# Nanobody variants against a Weeksellaceae lysozyme inhibitor domain

The target was a C-type lysozyme inhibitor domain-containing protein from Weeksellaceae.

Target sequence: MKNCFLVLTLAATLFTACSKPENNNTENAESSLEQEAQILKCENGSTLTAIYFADGDMVAVKIKKDQEKEEKLSARGTNQNGDPFFGNSTYTWELLEDGKAGRLTHKDGSDCIYR

Starting nanobody, numbered sequentially rather than by an antibody scheme: QVQLVESGGGLVQAGGSLRLSCAASGRTFGIFLMGWYRQAPGKQRELVAAILPGKIILYGDFVKGRFTISRGNAKNTVYLQMNSLSVEDTAVYYCAARDYNPRLLFNIRARTIDYWGQGTQVTVSS

Predicted starting complex, target first:
Amino acid sequence: MKNCFLVLTLAATLFTACSKPENNNTENAESSLEQEAQILKCENGSTLTAIYFADGDMVAVKIKKDQEKEEKLSARGTNQNGDPFFGNSTYTWELLEDGKAGRLTHKDGSDCIYR
Amino acid sequence: QVQLVESGGGLVQAGGSLRLSCAASGRTFGIFLMGWYRQAPGKQRELVAAILPGKIILYGDFVKGRFTISRGNAKNTVYLQMNSLSVEDTAVYYCAARDYNPRLLFNIRARTIDYWGQGTQVTVSS
Repeated sequence: MKNCFLVLTLAATLFTACSKPENNNTENAESSLEQEAQILKCENGSTLTAIYFADGDMVAVKIKKDQEKEEKLSARGTNQNGDPFFGNSTYTWELLEDGKAGRLTHKDGSDCIYR
Repeated sequence: QVQLVESGGGLVQAGGSLRLSCAASGRTFGIFLMGWYRQAPGKQRELVAAILPGKIILYGDFVKGRFTISRGNAKNTVYLQMNSLSVEDTAVYYCAARDYNPRLLFNIRARTIDYWGQGTQVTVSS
């Protein structure tokens, strides 16, 4: 966590972005402060970040594709190979290769494997 | 049968750190979830951190980035690095494991856990 509270008193520059998505002062306060975002790439150049979290009693994932709005996908189960998959009304996210990759499928049927 | 043995608990001053270890033995093939839960006096047992298939790692909301779960090379040991401890972290910390169960999968309630360690006390003094 970083703290507008402290940093701000300095006439240091940009702190107007104190309200920005922050995780904390202390520079990269070590990703130990939250699960690290995994940045994955599709062969077409698209990027995806995925962060897993506990949503009540169940696992969920927050994904952000390129510059699109972040979306929450809920756990839906495992596929025939036992791989976890998540979804909402727009996307399905299926883990592959023991989590080293995943397939993101849009409701229109298009997909890509992100690594 | 799976047996879980915790170590690393103890007394520490607020702001300090502790590292818990849990070694699993017995039939460890087929374990779906491994992780840590804690129970403070008068409270229910709650998730601290867990590792699930697909390298999925979860933390309870109260963790707020202060703790890190990891797994040993042999996959039969899990660790919990706890930093920036406060008095509210005082509790018995339990290692937990659950076998694959298609009806439970991603449910993380303590009641779904199959195997518990004996617990290790963590006491944080102000």

All structures and binding outcomes here were computed, not measured.

## Ile108Arg

The first candidate put arginine in place of Ile108, a CDR3 residue that lay against target Ala54 and Asp57 and shared a backbone hydrogen bond with the latter. The replacement was predicted to be strongly affinity-reducing, so the starting design remained the incumbent.

No reliable pose emerged. Arginine might seem a natural partner for the aspartate, but the site probably needed a compact, nonpolar side chain.

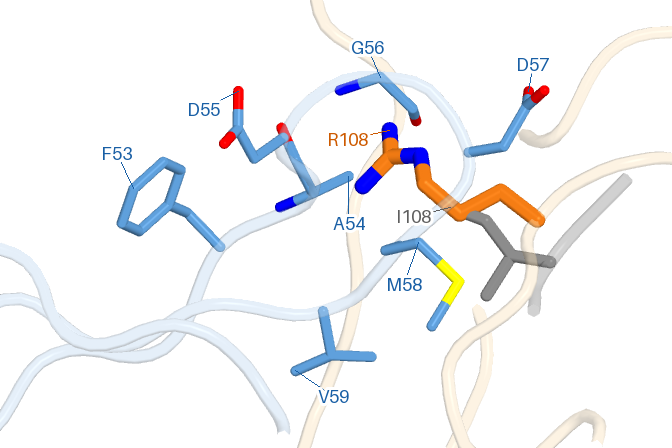
Ile108Arg overlaid on the incumbent's pose near target Ala54, Asp57 and Met58, with the old side chain gray, the new one orange and target residues blue. The close-ups each come from a single predicted structure, whose polar contacts are dashed; a bond that most other predictions lack is treated as absent in the text.

## Gly54Asn and Ile108Asp

This candidate paired aspartate at 108 with asparagine at CDR2 Gly54, which had grazed target Leu95, Asp98 and Gly99. For the modelled complex, the pair was a large affinity-reducing change and was dropped.

The nanobody could not be placed with confidence. Repulsion between the new carboxylate and target Asp57 was plausible, although neither replacement was tested alone.

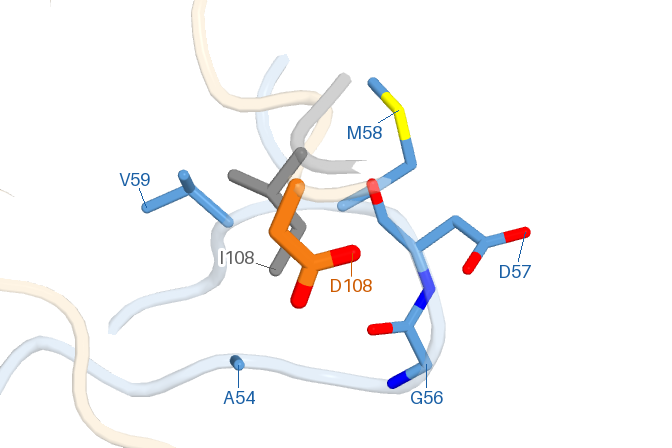
Ile108Asp overlaid on the incumbent's pose beside target Ala54, Asp57 and Met58.

## Tyr59Phe and Arg109Tyr

CDR2 Tyr59, which only brushed target Ala54, became phenylalanine, while CDR3 Arg109, salt-bridged to target Asp57, became tyrosine. With both replacements, the predicted complex seemed more loosely bound, and the incumbent stayed.

The pose was uncertain. Tyrosine cannot supply the charge for that bridge, which made position 109 the likelier cause, though the missing hydroxyl at 59 may also have mattered.

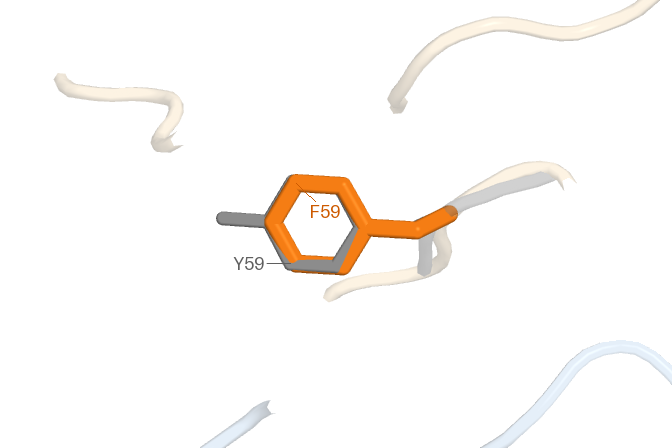
Tyr59Phe overlaid on the incumbent's pose, with no target residue close enough to draw.

## Ile56Leu

Leucine replaced CDR2 Ile56, which rested on a patch of strand residues formed by target Tyr52, Pro84, Phe86 and Leu95. The replacement was expected to weaken the complex greatly and was not kept.

There was no dependable pose to inspect. Moving the side chain's branch point may have spoiled the fit, but the contacts did not explain so large a loss.

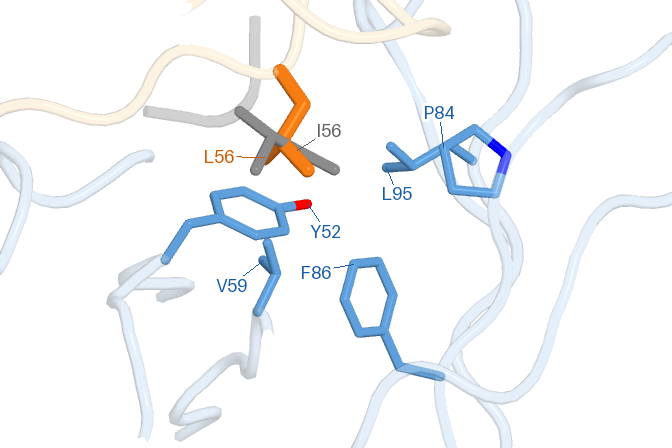
Ile56Leu among target Tyr52, Val59, Pro84, Phe86 and Leu95.

## Lys55Asn

CDR2 Lys55, in only marginal contact with target Asp98, became asparagine. Relative to the incumbent, this was predicted to benefit binding, and it was carried forward.

Asn55 hydrogen-bonded to both the backbone and the side chain of target Asp98. A short amide apparently suited this loop better than a flexible lysine, which had formed no salt bridge despite its charge.

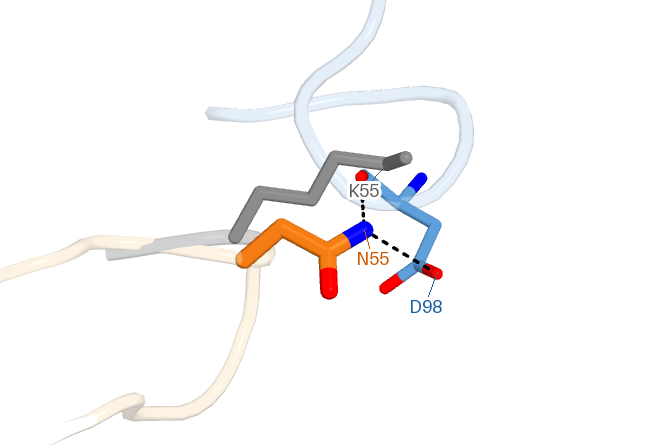
Lys55Asn beside target Asp98.

## Leu58Val

Valine shortened CDR2 Leu58, which sat against target Tyr52, Phe53 and Val59. By the prediction, this probably improved binding a great deal, and the candidate became the incumbent.

Val58 kept the same partners, while the pose shifted and binder Ile108 gained contact with target Met58. The smaller side chain may have let the nanobody settle more snugly, with benefits reaching CDR3.

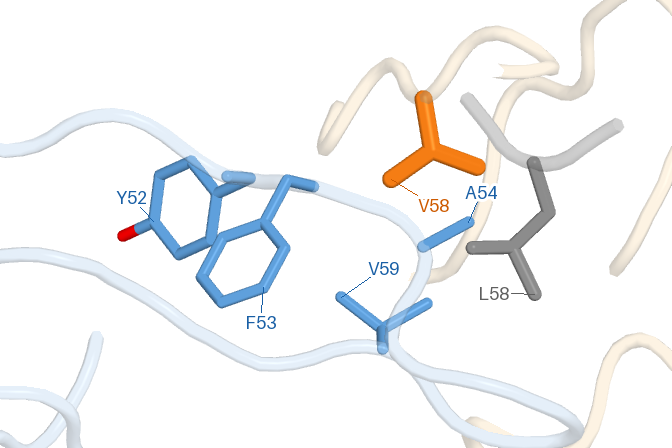
Leu58Val with target Tyr52, Phe53, Ala54 and Val59.

## Phe106Gly

This replacement removed the side chain of CDR3 Phe106. Its ring had touched target Val59, Ala75, Pro84 and Phe86, and its backbone had hydrogen-bonded to that of Val59. The prediction classed the candidate as strongly affinity-reducing, and it was discarded.

The backbone bond survived, but the ring's packing was gone. In the shifted pose, target Pro84 gained binder Ile56 and lost binder Leu105. The hydrogen bond was evidently not enough without nonpolar bulk to cover these strands.

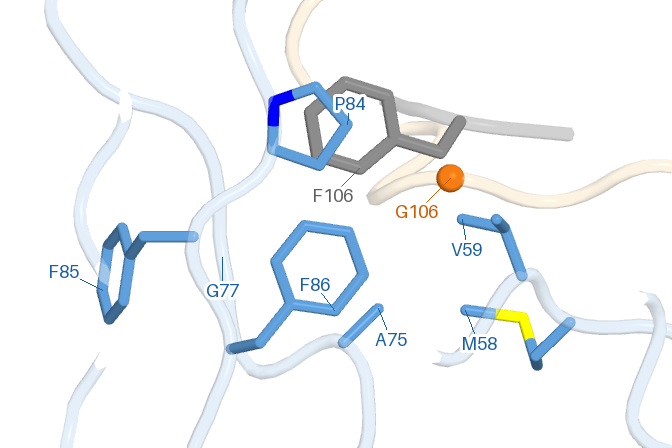
Phe106Gly facing target Val59, Ala75, Pro84 and Phe86.

## Phe106Met

Methionine was then tried in place of the same ring. In the modelled complex, this was a roughly affinity-neutral change, and phenylalanine stayed.

Met106 retained the backbone bond and reached target Val59, Ala75 and Pro84, though not Phe86. As the pose moved, binder Phe32 met target Thr78, binder Ile56 took over from Leu105 on target Pro84, and binder Asn55 lost its bond to the target Asp98 side chain. Set beside glycine, this suggested that hydrophobic bulk mattered more than aromaticity.

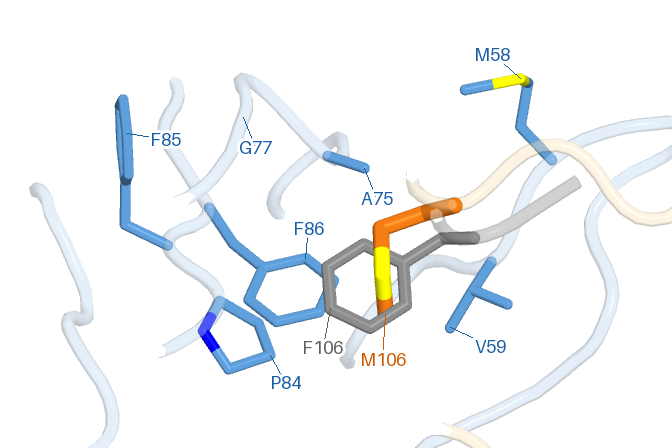
Phe106Met facing target Val59, Ala75, Pro84 and Phe86.

## Asn107Lys

CDR3 Asn107, which leaned on target Met58, became lysine. With this replacement, the computed complex seemed more loosely bound, so asparagine was retained.

Lys107 still touched the methionine, leaving the loss unexplained by contacts. It gained no salt bridge to nearby target Asp57.

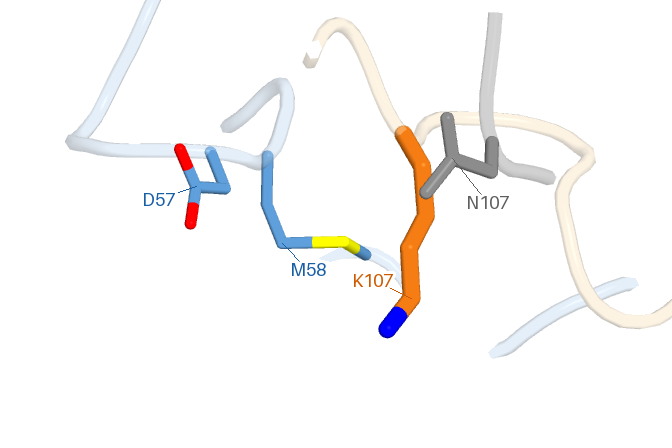
Asn107Lys near target Asp57 and Met58.

## Gly30Ser

Serine replaced Gly30, a CDR1 residue with no consistent target contact. It was expected to leave binding about unchanged and was not adopted.

Ser30 found no stable partner either, which probably accounted for the tolerance. The pose did shift, and binder Asn55 lost its bond to the target Asp98 side chain at little apparent cost.

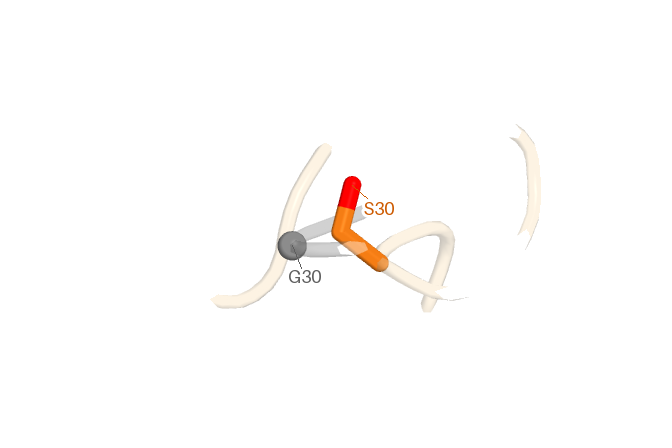
Gly30Ser, with no target residue near enough to show.

## Pro53Asn

CDR2 Pro53, which just reached target Pro84, became asparagine. The prediction made this likely beneficial relative to the incumbent, and it was kept.

Asn53 only skimmed target Pro84, Leu95, Asp98 and Gly99, but the pose rearranged. Binder Leu105 traded target Pro84 for Thr78, and binder Phe106 gained target Leu95. Meanwhile, binder Ile56 left target Phe86, and binder Asn55 gave up its bond to the target Asp98 side chain. Releasing proline's backbone constraint may have helped more than any contact made by the amide.

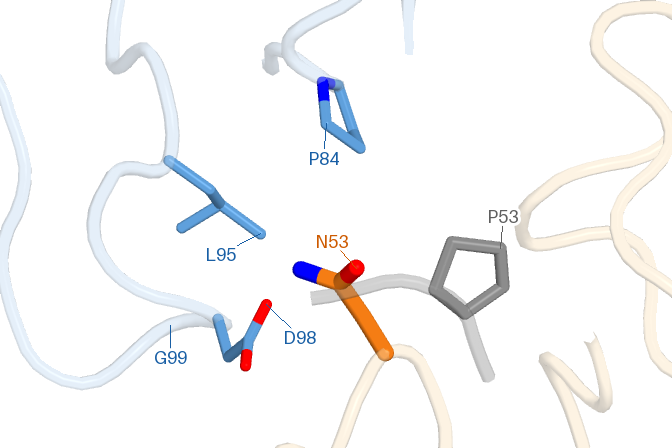
Pro53Asn with target Pro84, Leu95, Asp98 and Gly99.

## Ile56Arg

Arginine replaced binder Ile56, which now touched target Tyr52 and Leu95. As modelled, this probably impaired binding, and the incumbent stood.

Arg56 kept both contacts, lay against target Gly99, and hydrogen-bonded to target Gln38, Tyr52 and the Gly99 backbone. Those gains did not explain the outcome. Desolvating and ordering a long, charged side chain may have cost more than the bonds returned.

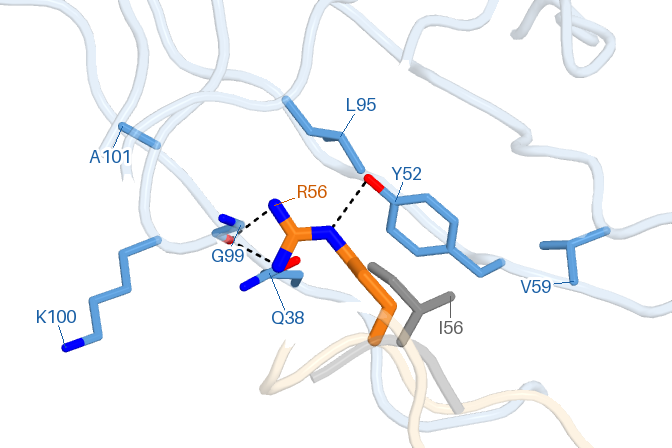
Ile56Arg among target Gln38, Tyr52, Leu95 and Gly99.

## Ile108Tyr

Tyrosine replaced binder Ile108, by now nestled against target Ala54, Asp57 and Met58 with its backbone bond intact. Its predicted classification was strongly affinity-reducing, and isoleucine stayed.

No trustworthy pose resulted. Since an uncharged ring fared as poorly as arginine had, size or shape probably mattered here, beyond any effect of charge.

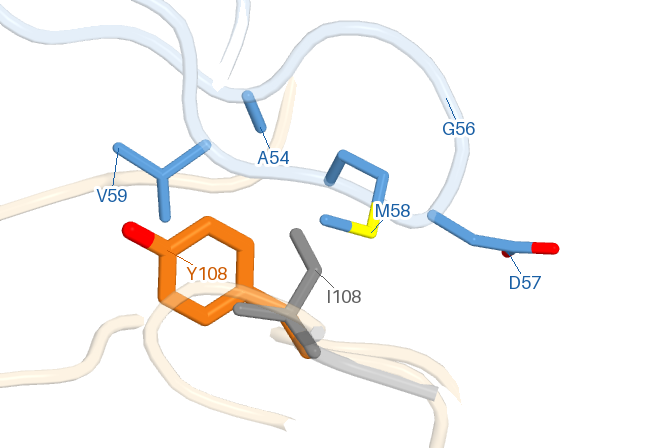
Ile108Tyr overlaid on the incumbent's pose near target Ala54, Asp57 and Met58.

## Asn55Tyr

Binder Asn55, which bonded to the backbone of target Asp98 and touched target Lys100, became tyrosine. For the computed complex, the change was about affinity-neutral and was not carried forward.

Tyr55 spread across target Asp98, Gly99 and Lys100 and made a main-chain hydrogen bond with Asp98. The broader packing may simply have offset the loss of the amide.

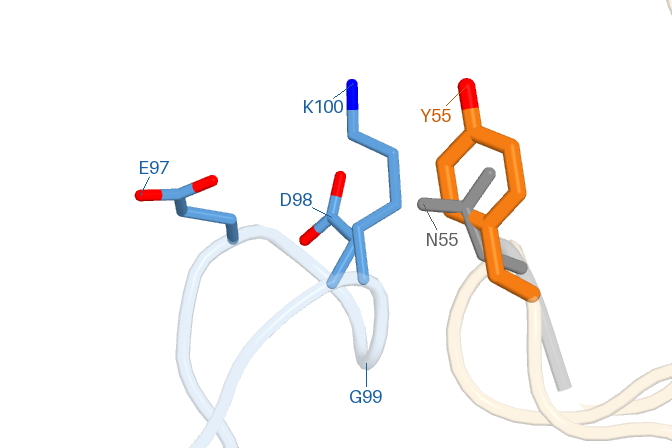
Asn55Tyr beside target Glu97, Asp98, Gly99 and Lys100.

## Gly54Val

Valine replaced binder Gly54, which scarcely reached target Asp98. With it, the modelled complex seemed about as tightly bound, and glycine remained.

The pose shifted and Val54 pressed against that aspartate. A nonpolar side chain presumably had little to gain from a charged loop residue.

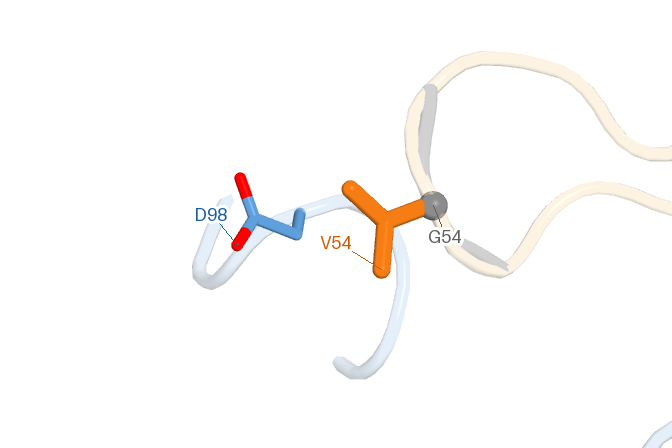
Gly54Val beside target Asp98, with the incumbent overlaid on the new pose.

## Val58Met

Methionine lengthened binder Val58, which contacted target Tyr52, Phe53 and Val59. The replacement was expected to weaken the complex severely and was rejected.

The binding pose could not be established. Together with valine's advantage over leucine, the result pointed to limited room at this position.

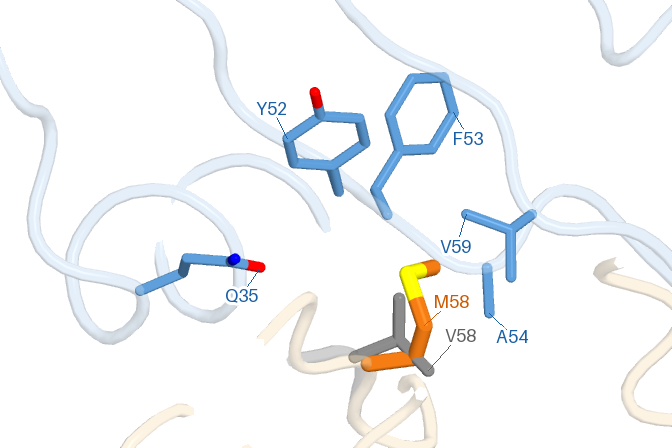
Val58Met overlaid on the incumbent's pose near target Tyr52, Phe53, Ala54 and Val59.

## Leu52Ile and Ile56Asn

This candidate combined two CDR2 replacements: isoleucine for Leu52, which rested on target Val59, and asparagine for Ile56, which touched target Tyr52 and Leu95. Relative to the incumbent, the pair was predicted to benefit binding, and both were kept.

Ile52 only grazed target Val59, and binder Phe106 lost target Ala75. Asn56 left target Leu95 but stayed on Tyr52 and hydrogen-bonded to the Gly99 backbone. Making that bond without arginine's length or charge may have helped, and leucine's side chain could not have made it. Still, neither replacement could be credited alone.

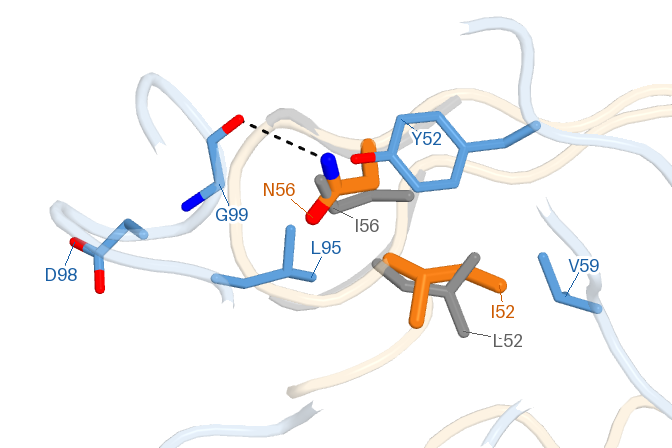
Ile56Asn and Leu52Ile near target Tyr52, Val59, Leu95 and Gly99, with the previous incumbent overlaid on the new pose.

## What the predictions favored

The best design carried Leu52Ile, Pro53Asn, Lys55Asn, Ile56Asn and Leu58Val, all in CDR2. Its interface was modelled with confidence, and its predicted binding was far better than the starting design's.

Final nanobody: QVQLVESGGGLVQAGGSLRLSCAASGRTFGIFLMGWYRQAPGKQRELVAAIINGNNIVYGDFVKGRFTISRGNAKNTVYLQMNSLSVEDTAVYYCAARDYNPRLLFNIRARTIDYWGQGTQVTVSS

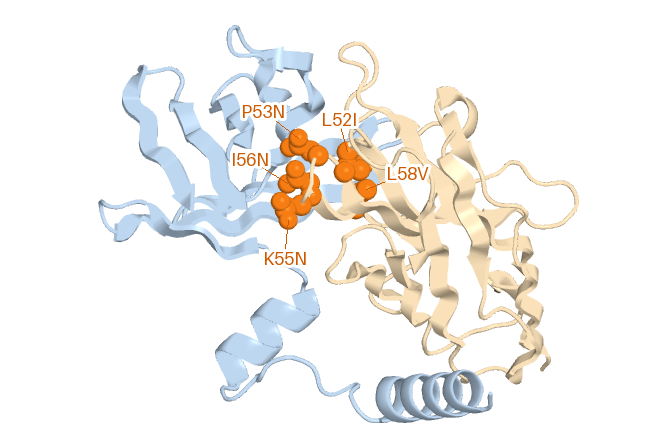
The whole final complex, with the target pale blue, the binder pale orange and side chains that differ from the start as orange spheres.

In CDR3, the predictions favored a large hydrophobic side chain at 106, where phenylalanine covered target Val59, Pro84, Phe86 and Leu95 and methionine had served about as well. They also favored compact isoleucine at 108, against target Ala54, Asp57 and Met58. Both positions made backbone hydrogen bonds to the target. Around them, binder Leu105 lay on target Gly77 and Thr78, binder Asn107 touched target Met58, and binder Arg109 formed a salt bridge with target Asp57.

In CDR2, they favored small, nonpolar valine at 58, against target Phe53, Ala54 and Val59, and asparagine over proline at 53. Uncharged residues at 55 and 56 that bonded to the backbone of target Asp98 and Gly99 also did well, although Asn56 was only tested alongside Ile52.

The predictions argued against longer side chains at binder position 58, bulky or charged ones at 108, glycine at 106, leucine or arginine at 56, and lysine at 55 or 107. Near this target's acidic loops, they generally favored close fit and backbone hydrogen bonds over added positive charge.